# Point mutations in a minibinder against a Hydrogenovibrio HPt domain

Target, an HPt domain-containing protein from Hydrogenovibrio: MLKEVIGEDLKEILEVFLQTAPGELAAIQQAFDQQDQAGLRLHSHTLKGSAANVGATGLSLQAKKVEDAVKANDLSSVGEDIQQIEETLSAVLQALQDYINKI

Starting binder, 94 residues: SPEAAALGPVDLPEGGPGAYLAARARALRNPRLTPADLEELQRIAERIFRRQQEAYERKLRALGGSHPDLEELRREQEAEFRRVEREIERRLAQ

Folding the sequences together gives this model.
Amino acid sequence: MLKEVIGEDLKEILEVFLQTAPGELAAIQQAFDQQDQAGLRLHSHTLKGSAANVGATGLSLQAKKVEDAVKANDLSSVGEDIQQIEETLSAVLQALQDYINKI
Amino acid sequence: SPEAAALGPVDLPEGGPGAYLAARARALRNPRLTPADLEELQRIAERIFRRQQEAYERKLRALGGSHPDLEELRREQEAEFRRVEREIERRLAQ
């Protein structure tokens, strides 16, 4: 009973991330393109937290890098940082989907 | 990049201790958990937390032994683990 309850909750948490993380990345990109620093900070902060929550530490740190760039008012690297996030997110989504398929 | 190689897409094959800790917190809302269930839940969470700490240590070594942002994330996850641990202990004392 306990293992099954934890397994269902874990699956739900991972599935929510799979469903919502692409939208957060799109929101980060849109905020960057529009020079919307508040949106950039908000959505990078959200992705940082949700990535950590699913055990994607590399993705979380990449999102933190964007959040920190906004806090420092220095967006010079953010275009490259978003490209790195996009590549890493693709790998995270695949790895999490593979894990879900096995449980 | 060396950071990307060291960090990989996920920390653990089972989706990482963060998701497991969140699942633990949600399970605590089930009022039918017995003291034995709570103790088993804590043992499972401790085992996963230890594996996560070992994975962080490997990543730190691969990054040259120091990475302030990774160390901060590690501290945040440990704090969350301890917060839920205290909640379980409180329920067991009732």
């Amino acid at each position: 009973m306990l293992k099954e309850v934890i397994g269902e909750d874990l699956k739900e948490i991972l599935e929510v991330f799979l469903q919502t993380a692409p939208g957060e990345l799109a929101a980060i990109q849109q905020a960057f393109d529009q020079q919307d620093q508040a949106g950039l900070r908000l959505h990078s902060h959200t992705l940082k937290g949700s990535a950590a929550n699913v055990g994607a530490t590399g993705l979380s740190l990449q999102a933190k890098k964007v959040e920190d760039a906004v806090k420092a008012n220095d967006l010079s690297s953010v275009g490259e940082d978003i490209q790195q996030i996009e590549e890493t997110l693709s790998a995270v989504l695949q790895a999490l989907q593979d894990y879900i398929n096995k449980i | 990049s060396p950071e990307a190689a060291a960090l990989g897409p996920v920390d653990l094959p089972e989706g990482g201790p963060g998701a497991y800790l969140a699942a633990r917190a949600r399970a605590l809302r089930n009022p039918r958990l017995t003291p034995a269930d709570l103790e088993e839940l804590q043992r499972i969470a401790e085992r996963i937390f230890r594996r996560q700490q070992e994975a962080y240590e490997r990543k730190l070594r691969a990054l040259g032994g120091s990475h302030p942002d990774l160390e901060e994330l590690r501290r945040e996850q440990e704090a969350e683990f301890r917060r839920v641990e205290r909640e379980i202990e409180r329920r067991l004392a009732q």

The site on the target was mostly helical and had a largely nonpolar surface, including L2, I6, L10, I13, V92, A95 and L96. It also took in the charged D9, E12 and K64, and a short loop at G55 and A56. The starting binder met it with four helices and the loop between helices 1 and 2.

All structures and binding effects described here were predicted by a model and should not be taken as experimental results. Each mutant was built on the best design so far, the incumbent, and compared with it.

## 1. D69L

Binder D69, in helix 4, packed against target K64 and formed a salt bridge with it, while lying near the like-charged target D68. If leucine was introduced here, binding was predicted to weaken.

The mutant could not be placed on the target with confidence, so its contacts were unknown. Losing the attraction to K64 probably cost more than was saved by removing the repulsion from D68.

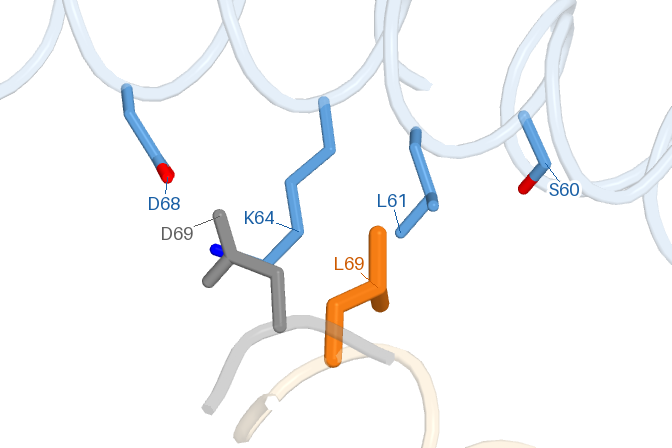
D69L beside target S60, L61, K64 and D68, with the old side chain gray, the new one orange and target residues blue, as in every close-up. Dashes in these pictures mark polar contacts in a single prediction; some don't hold up in repeat predictions, and the text doesn't count them.

## 2. V10T

Binder V10, in the loop, rested against target A95 and L96. In the presence of V10T, predicted binding appeared unaffected, and the starting design remained the incumbent.

Threonine kept the contact with A95 but not with L96, which binder L12 now touched. Its valine-like shape, together with this help from a neighbour, may have offset the added polarity.

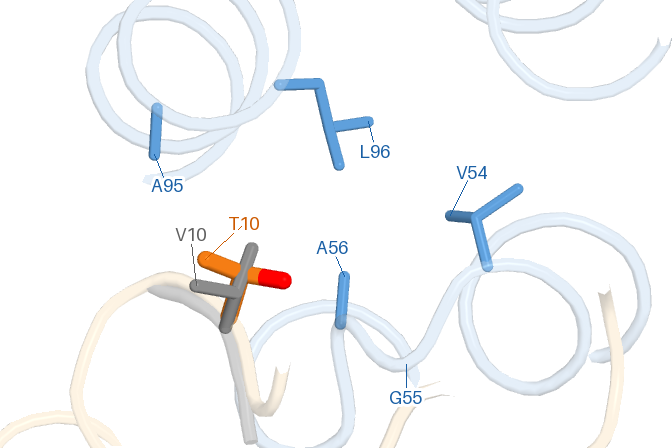
V10T with target V54, G55, A56, A95 and L96.

## 3. L12E

Binder L12, in the same loop, had no consistent contact with the target. With L12E in place, modelled binding was weaker than for the incumbent.

No reliable pose emerged, and there was no lost contact to explain the result. A carboxylate may have been unwelcome in a loop lying over nonpolar target surface.

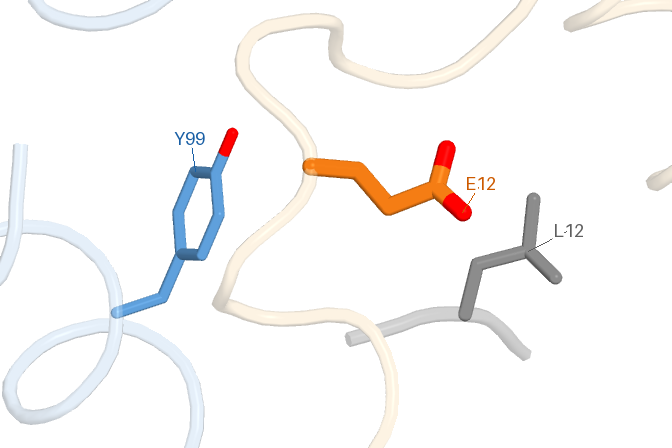
L12E near target Y99, with the mutant superimposed on the incumbent's pose.

## 4. G15F

Binder G15, also in the loop, only grazed target L14, V54 and G55. The computed interaction between the target and the G15F mutant was essentially unaffected.

The phenylalanine found no stable partner on the target, although binder L73 gained a contact with target L61. The ring was presumably tolerated because it stayed out of the interface.

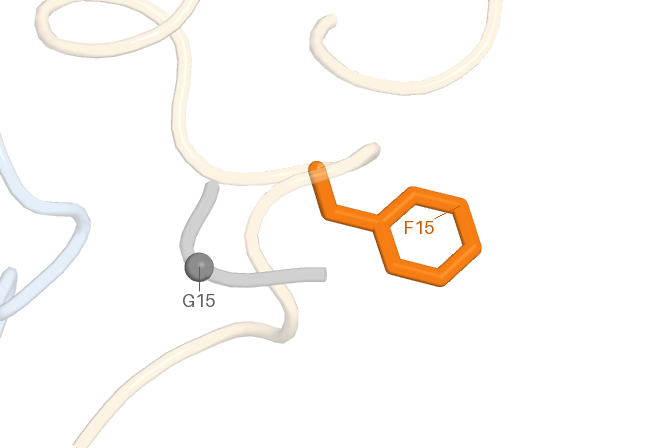
G15F with the incumbent superimposed on the mutant's pose and no target residue near enough to draw.

## 5. V10F

Phenylalanine replaced binder V10, the loop residue lying against target A95 and L96. Predicted engagement of the target persisted unchanged.

The ring retained L96, left A95 and reached target V54 and G55, while binder L73 again met target L61. The position seemed to have room for a larger side chain, which traded contacts without net benefit.

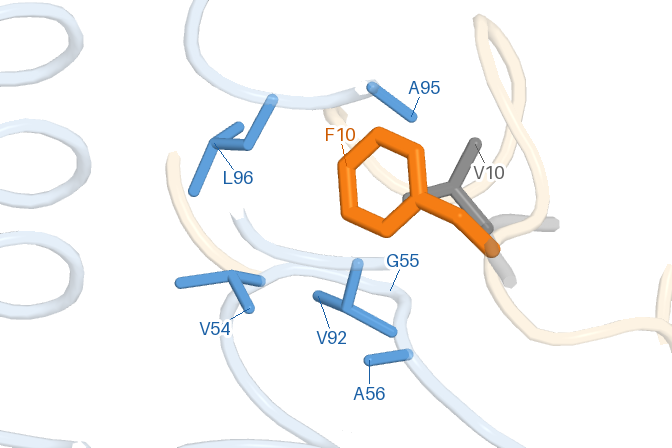
V10F among target V54, G55, A56, V92, A95 and L96.

## 6. L70T

Binder L70, in helix 4, made only marginal contact with target T57 and L61. With L70T, the modelled association with the target seemed to deteriorate.

The mutant's position on the target was uncertain. Threonine is smaller, more polar and less favorable in helices than leucine, so it may have unsettled the local packing of helix 4.

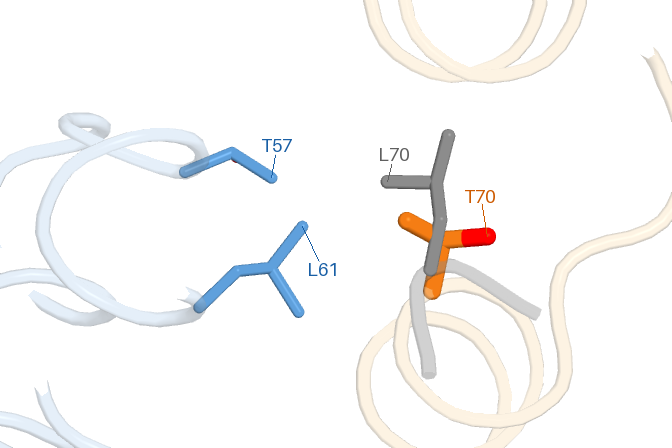
L70T next to target T57 and L61.

## 7. R24I

Binder R24, in helix 2, made no lasting contact with the target. If isoleucine was introduced here, binding was predicted to improve greatly, and R24I became the incumbent.

I24 just brushed target I6, and binder L73 packed against target L61. These modest changes did not explain so large a gain, particularly as the L73 contact had also appeared in neutral mutants. Plausibly, a compact nonpolar side chain suited the surroundings of I6 better than a long, charged one.

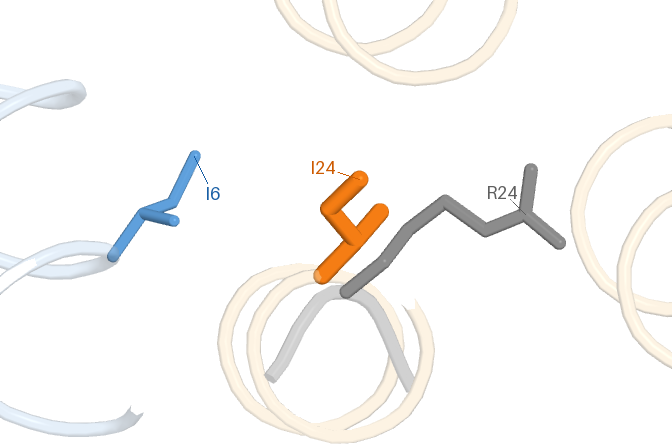
R24I beside target I6.

## 8. P9F

In the R24I incumbent, binder P9 sat in the loop against target A91 and V92. In the presence of P9F, predicted binding appeared greatly diminished.

Phenylalanine left both residues and only skimmed target Y99. The backbone hydrogen bond from binder D11 to target G55 also disappeared. Proline restricts the backbone, and it probably held the loop in a shape that supported both its own packing and that bond.

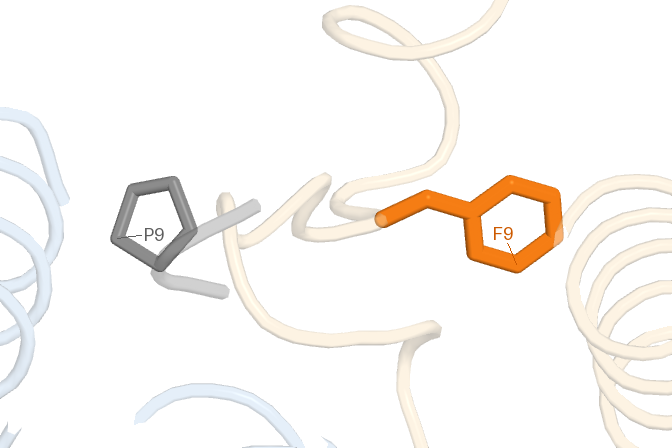
P9F with the incumbent overlaid on the mutant's pose and no target residue within drawing range.

## 9. V10I

Binder V10, which now contacted target A56, V92 and L96, was lengthened to isoleucine. With V10I in place, computed binding was about the same as for the incumbent, which was retained.

I10 lay against target A95 and L96. Threonine, phenylalanine and isoleucine had all been tolerated here, suggesting an accommodating patch that did not reward extra bulk.

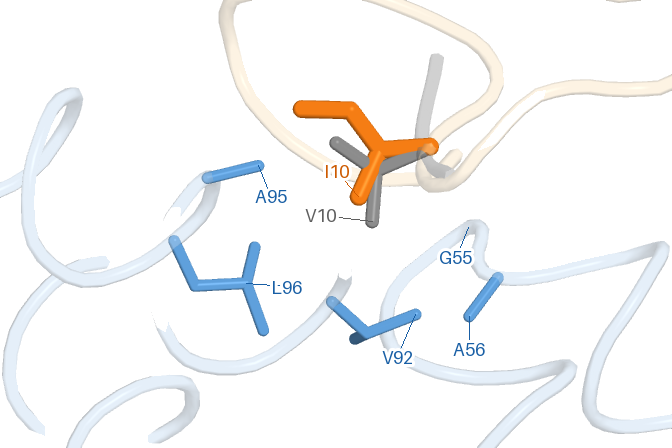
V10I with target G55, A56, V92, A95 and L96.

## 10. L70F

Binder L70, still only in light contact with target T57 and L61, was changed to phenylalanine. The predicted interaction between the target and this mutant suffered.

The ring packed against both T57 and L61, so fuller contact did not bring a better outcome. Since a smaller polar residue and a larger aromatic one had both fared worse, leucine's particular shape may have mattered for seating helix 4.

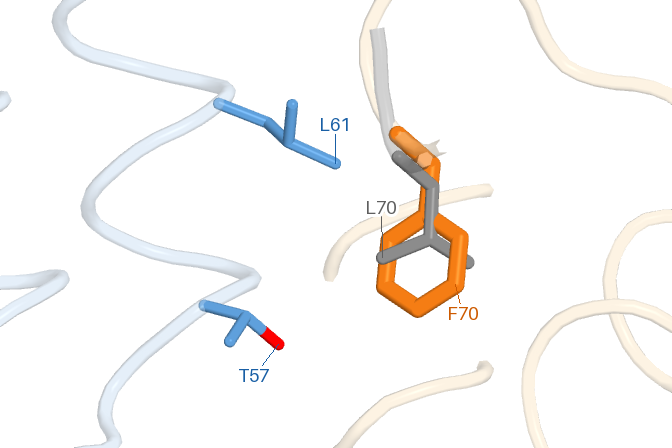
L70F next to target T57 and L61.

## 11. D11N

Binder D11, in the loop, was joined to target G55 by a hydrogen bond between their backbones. Modelled engagement of the target by the D11N mutant waned.

N11 lost that bond and was left barely in reach of G55. Asparagine has the same backbone groups as aspartate, so the effect was probably indirect, with the carboxylate helping to position the loop.

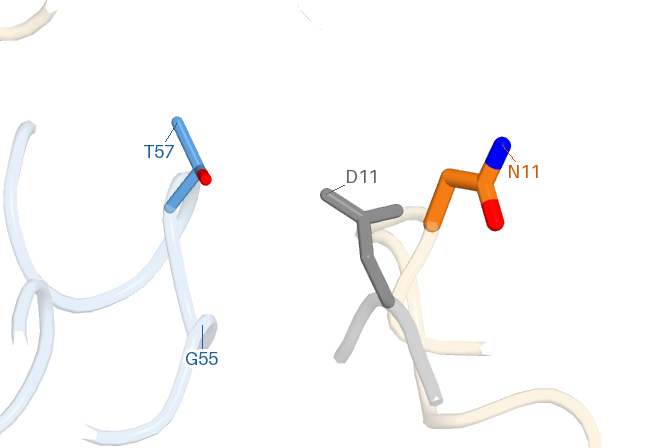
D11N alongside target G55 and T57.

## 12. A27Y

Binder A27, in helix 2, lightly touched target L2 and I6. With A27Y, the computed association with the target seemed to worsen.

Tyrosine packed against target L2 and V5. Binder P9 gained target A95, and binder E72 formed a salt bridge with target K64. However, binder A23 lost target I6 and binder R26 lost target D9, suggesting that the bulky ring disturbed the close fit of helix 2.

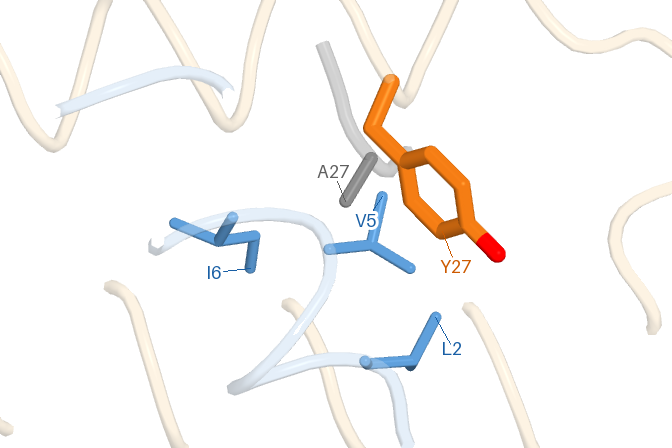
A27Y with target L2, V5 and I6.

## 13. G18R

Binder G18, at the start of helix 2, made only glancing contact with target A52 and N53. If arginine was introduced here, binding was expected to improve. The mutant, which also carried R24I, became the incumbent.

R18 packed against both residues and formed a backbone hydrogen bond with the backbone of N53. Binder A19 gained packing with target I13 and N53, and binder P9 with target A95. No new salt bridge appeared, so the benefit more likely came from packing and a steadier helix than from charge pairing.

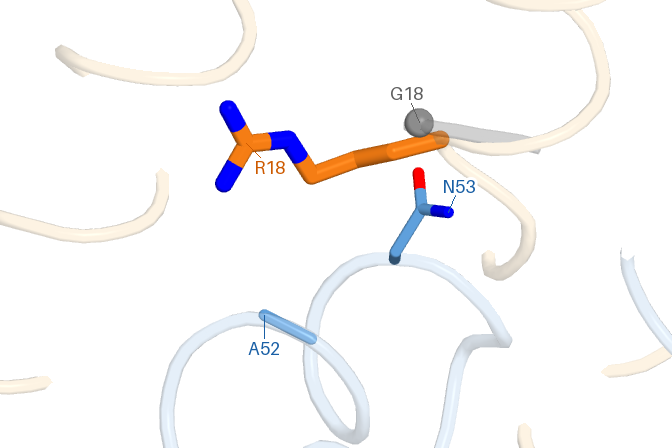
G18R beside target A52 and N53.

## 14. A6V

Binder A6, in helix 1, had no persistent contact with the target. In the presence of A6V, predicted binding appeared enhanced, and the mutation joined G18R and R24I in the incumbent.

V6 made no regular target contact either, and a hydrogen bond from binder D11 to target T57 was lost. The contacts did not account for the gain, which may have arisen within the binder.

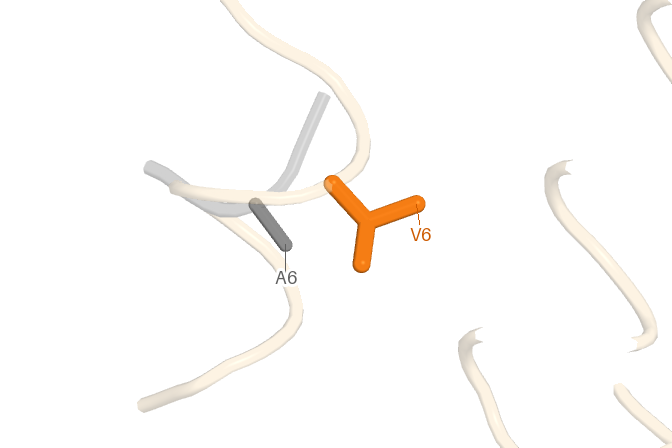
A6V, with no target residue close enough to be shown.

## 15. G15I

Binder G15, which had no stable target contact in this incumbent, was replaced by isoleucine. With G15I in place, modelled binding was far weaker than for the incumbent.

I15 packed against target L96 and Y99. Binder G16 gained a backbone hydrogen bond with target V54, and binder R26 a salt bridge with target D9. Against this, binder D11 lost its backbone bond to target G55, binder P17 lost target L10 and V54, and binder D69 approached the like-charged target D68.

Size alone was an unlikely cause, since phenylalanine had been tolerated here in the starting design. Isoleucine, which branches close to the backbone and entered the interface, probably forced the loop into a different arrangement.

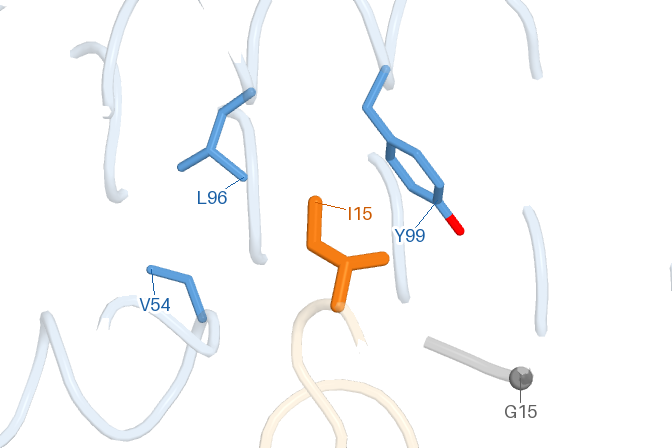
G15I near target V54, L96 and Y99, with the incumbent superimposed on the mutant's pose.

## 16. A23L

Binder A23, in helix 2, nestled against target I6, D9 and L10. The computed interaction between the target and the A23L mutant suffered severely.

Leucine kept these contacts and added target I13, while binder R26 gained a salt bridge with target D9. Yet binder I24 lost target I6, binder P17 lost target Y99 and binder L7 lost target T57. The space probably fitted alanine closely, so that a larger side chain shifted the binder across the site.

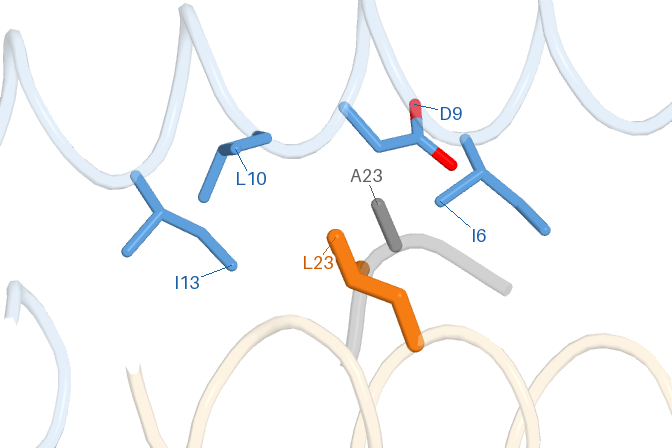
A23L among target I6, D9, L10 and I13.

## Final design and what the predictions favored

The best design overall carried A6V, G18R and R24I. It was predicted to bind far better than the starting design, and its interface was modelled with confidence.

Final binder: SPEAAVLGPVDLPEGGPRAYLAAIARALRNPRLTPADLEELQRIAERIFRRQQEAYERKLRALGGSHPDLEELRREQEAEFRRVEREIERRLAQ

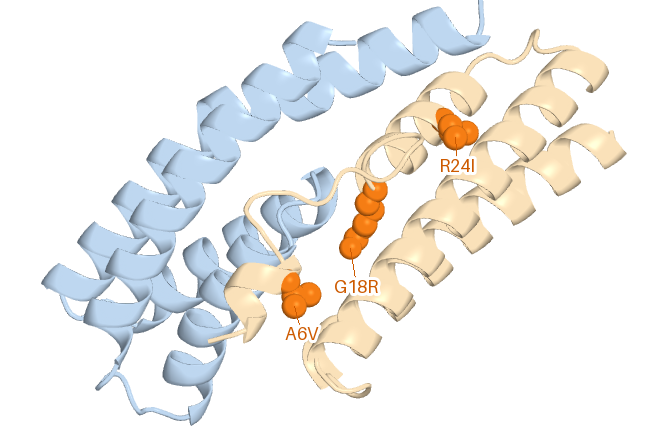
The whole final complex, with the target pale blue, the binder pale orange and the side chains that differ from the start as orange spheres.

The predictions favored a close, largely nonpolar fit of binder helix 2 against target I6, L10 and I13. This meant small alanines at binder positions 23 and 27, isoleucine rather than arginine at 24, and arginine rather than glycine at 18, beside target N53. Binder Y20, the salt bridge from binder R26 to target E12, and helix 3 packing around target L2 also contributed contacts, but were not varied.

In the binder loop, the predictions favored P9 against target A91 and V92, and D11 with its backbone bonded to target G55. Position 10 accepted varied uncharged side chains, and leucine was preferred to glutamate at 12. Elsewhere in the binder, they favored an acidic residue at 69 facing target K64, leucine at 70 and, for unclear reasons, valine at 6.

The changes to avoid were added bulk at binder positions 23 and 27, phenylalanine at 9, isoleucine at 15, and loss of the carboxylate at 11 or 69. New contacts were a poor guide to predicted binding when they came at the expense of the existing loop and helix packing.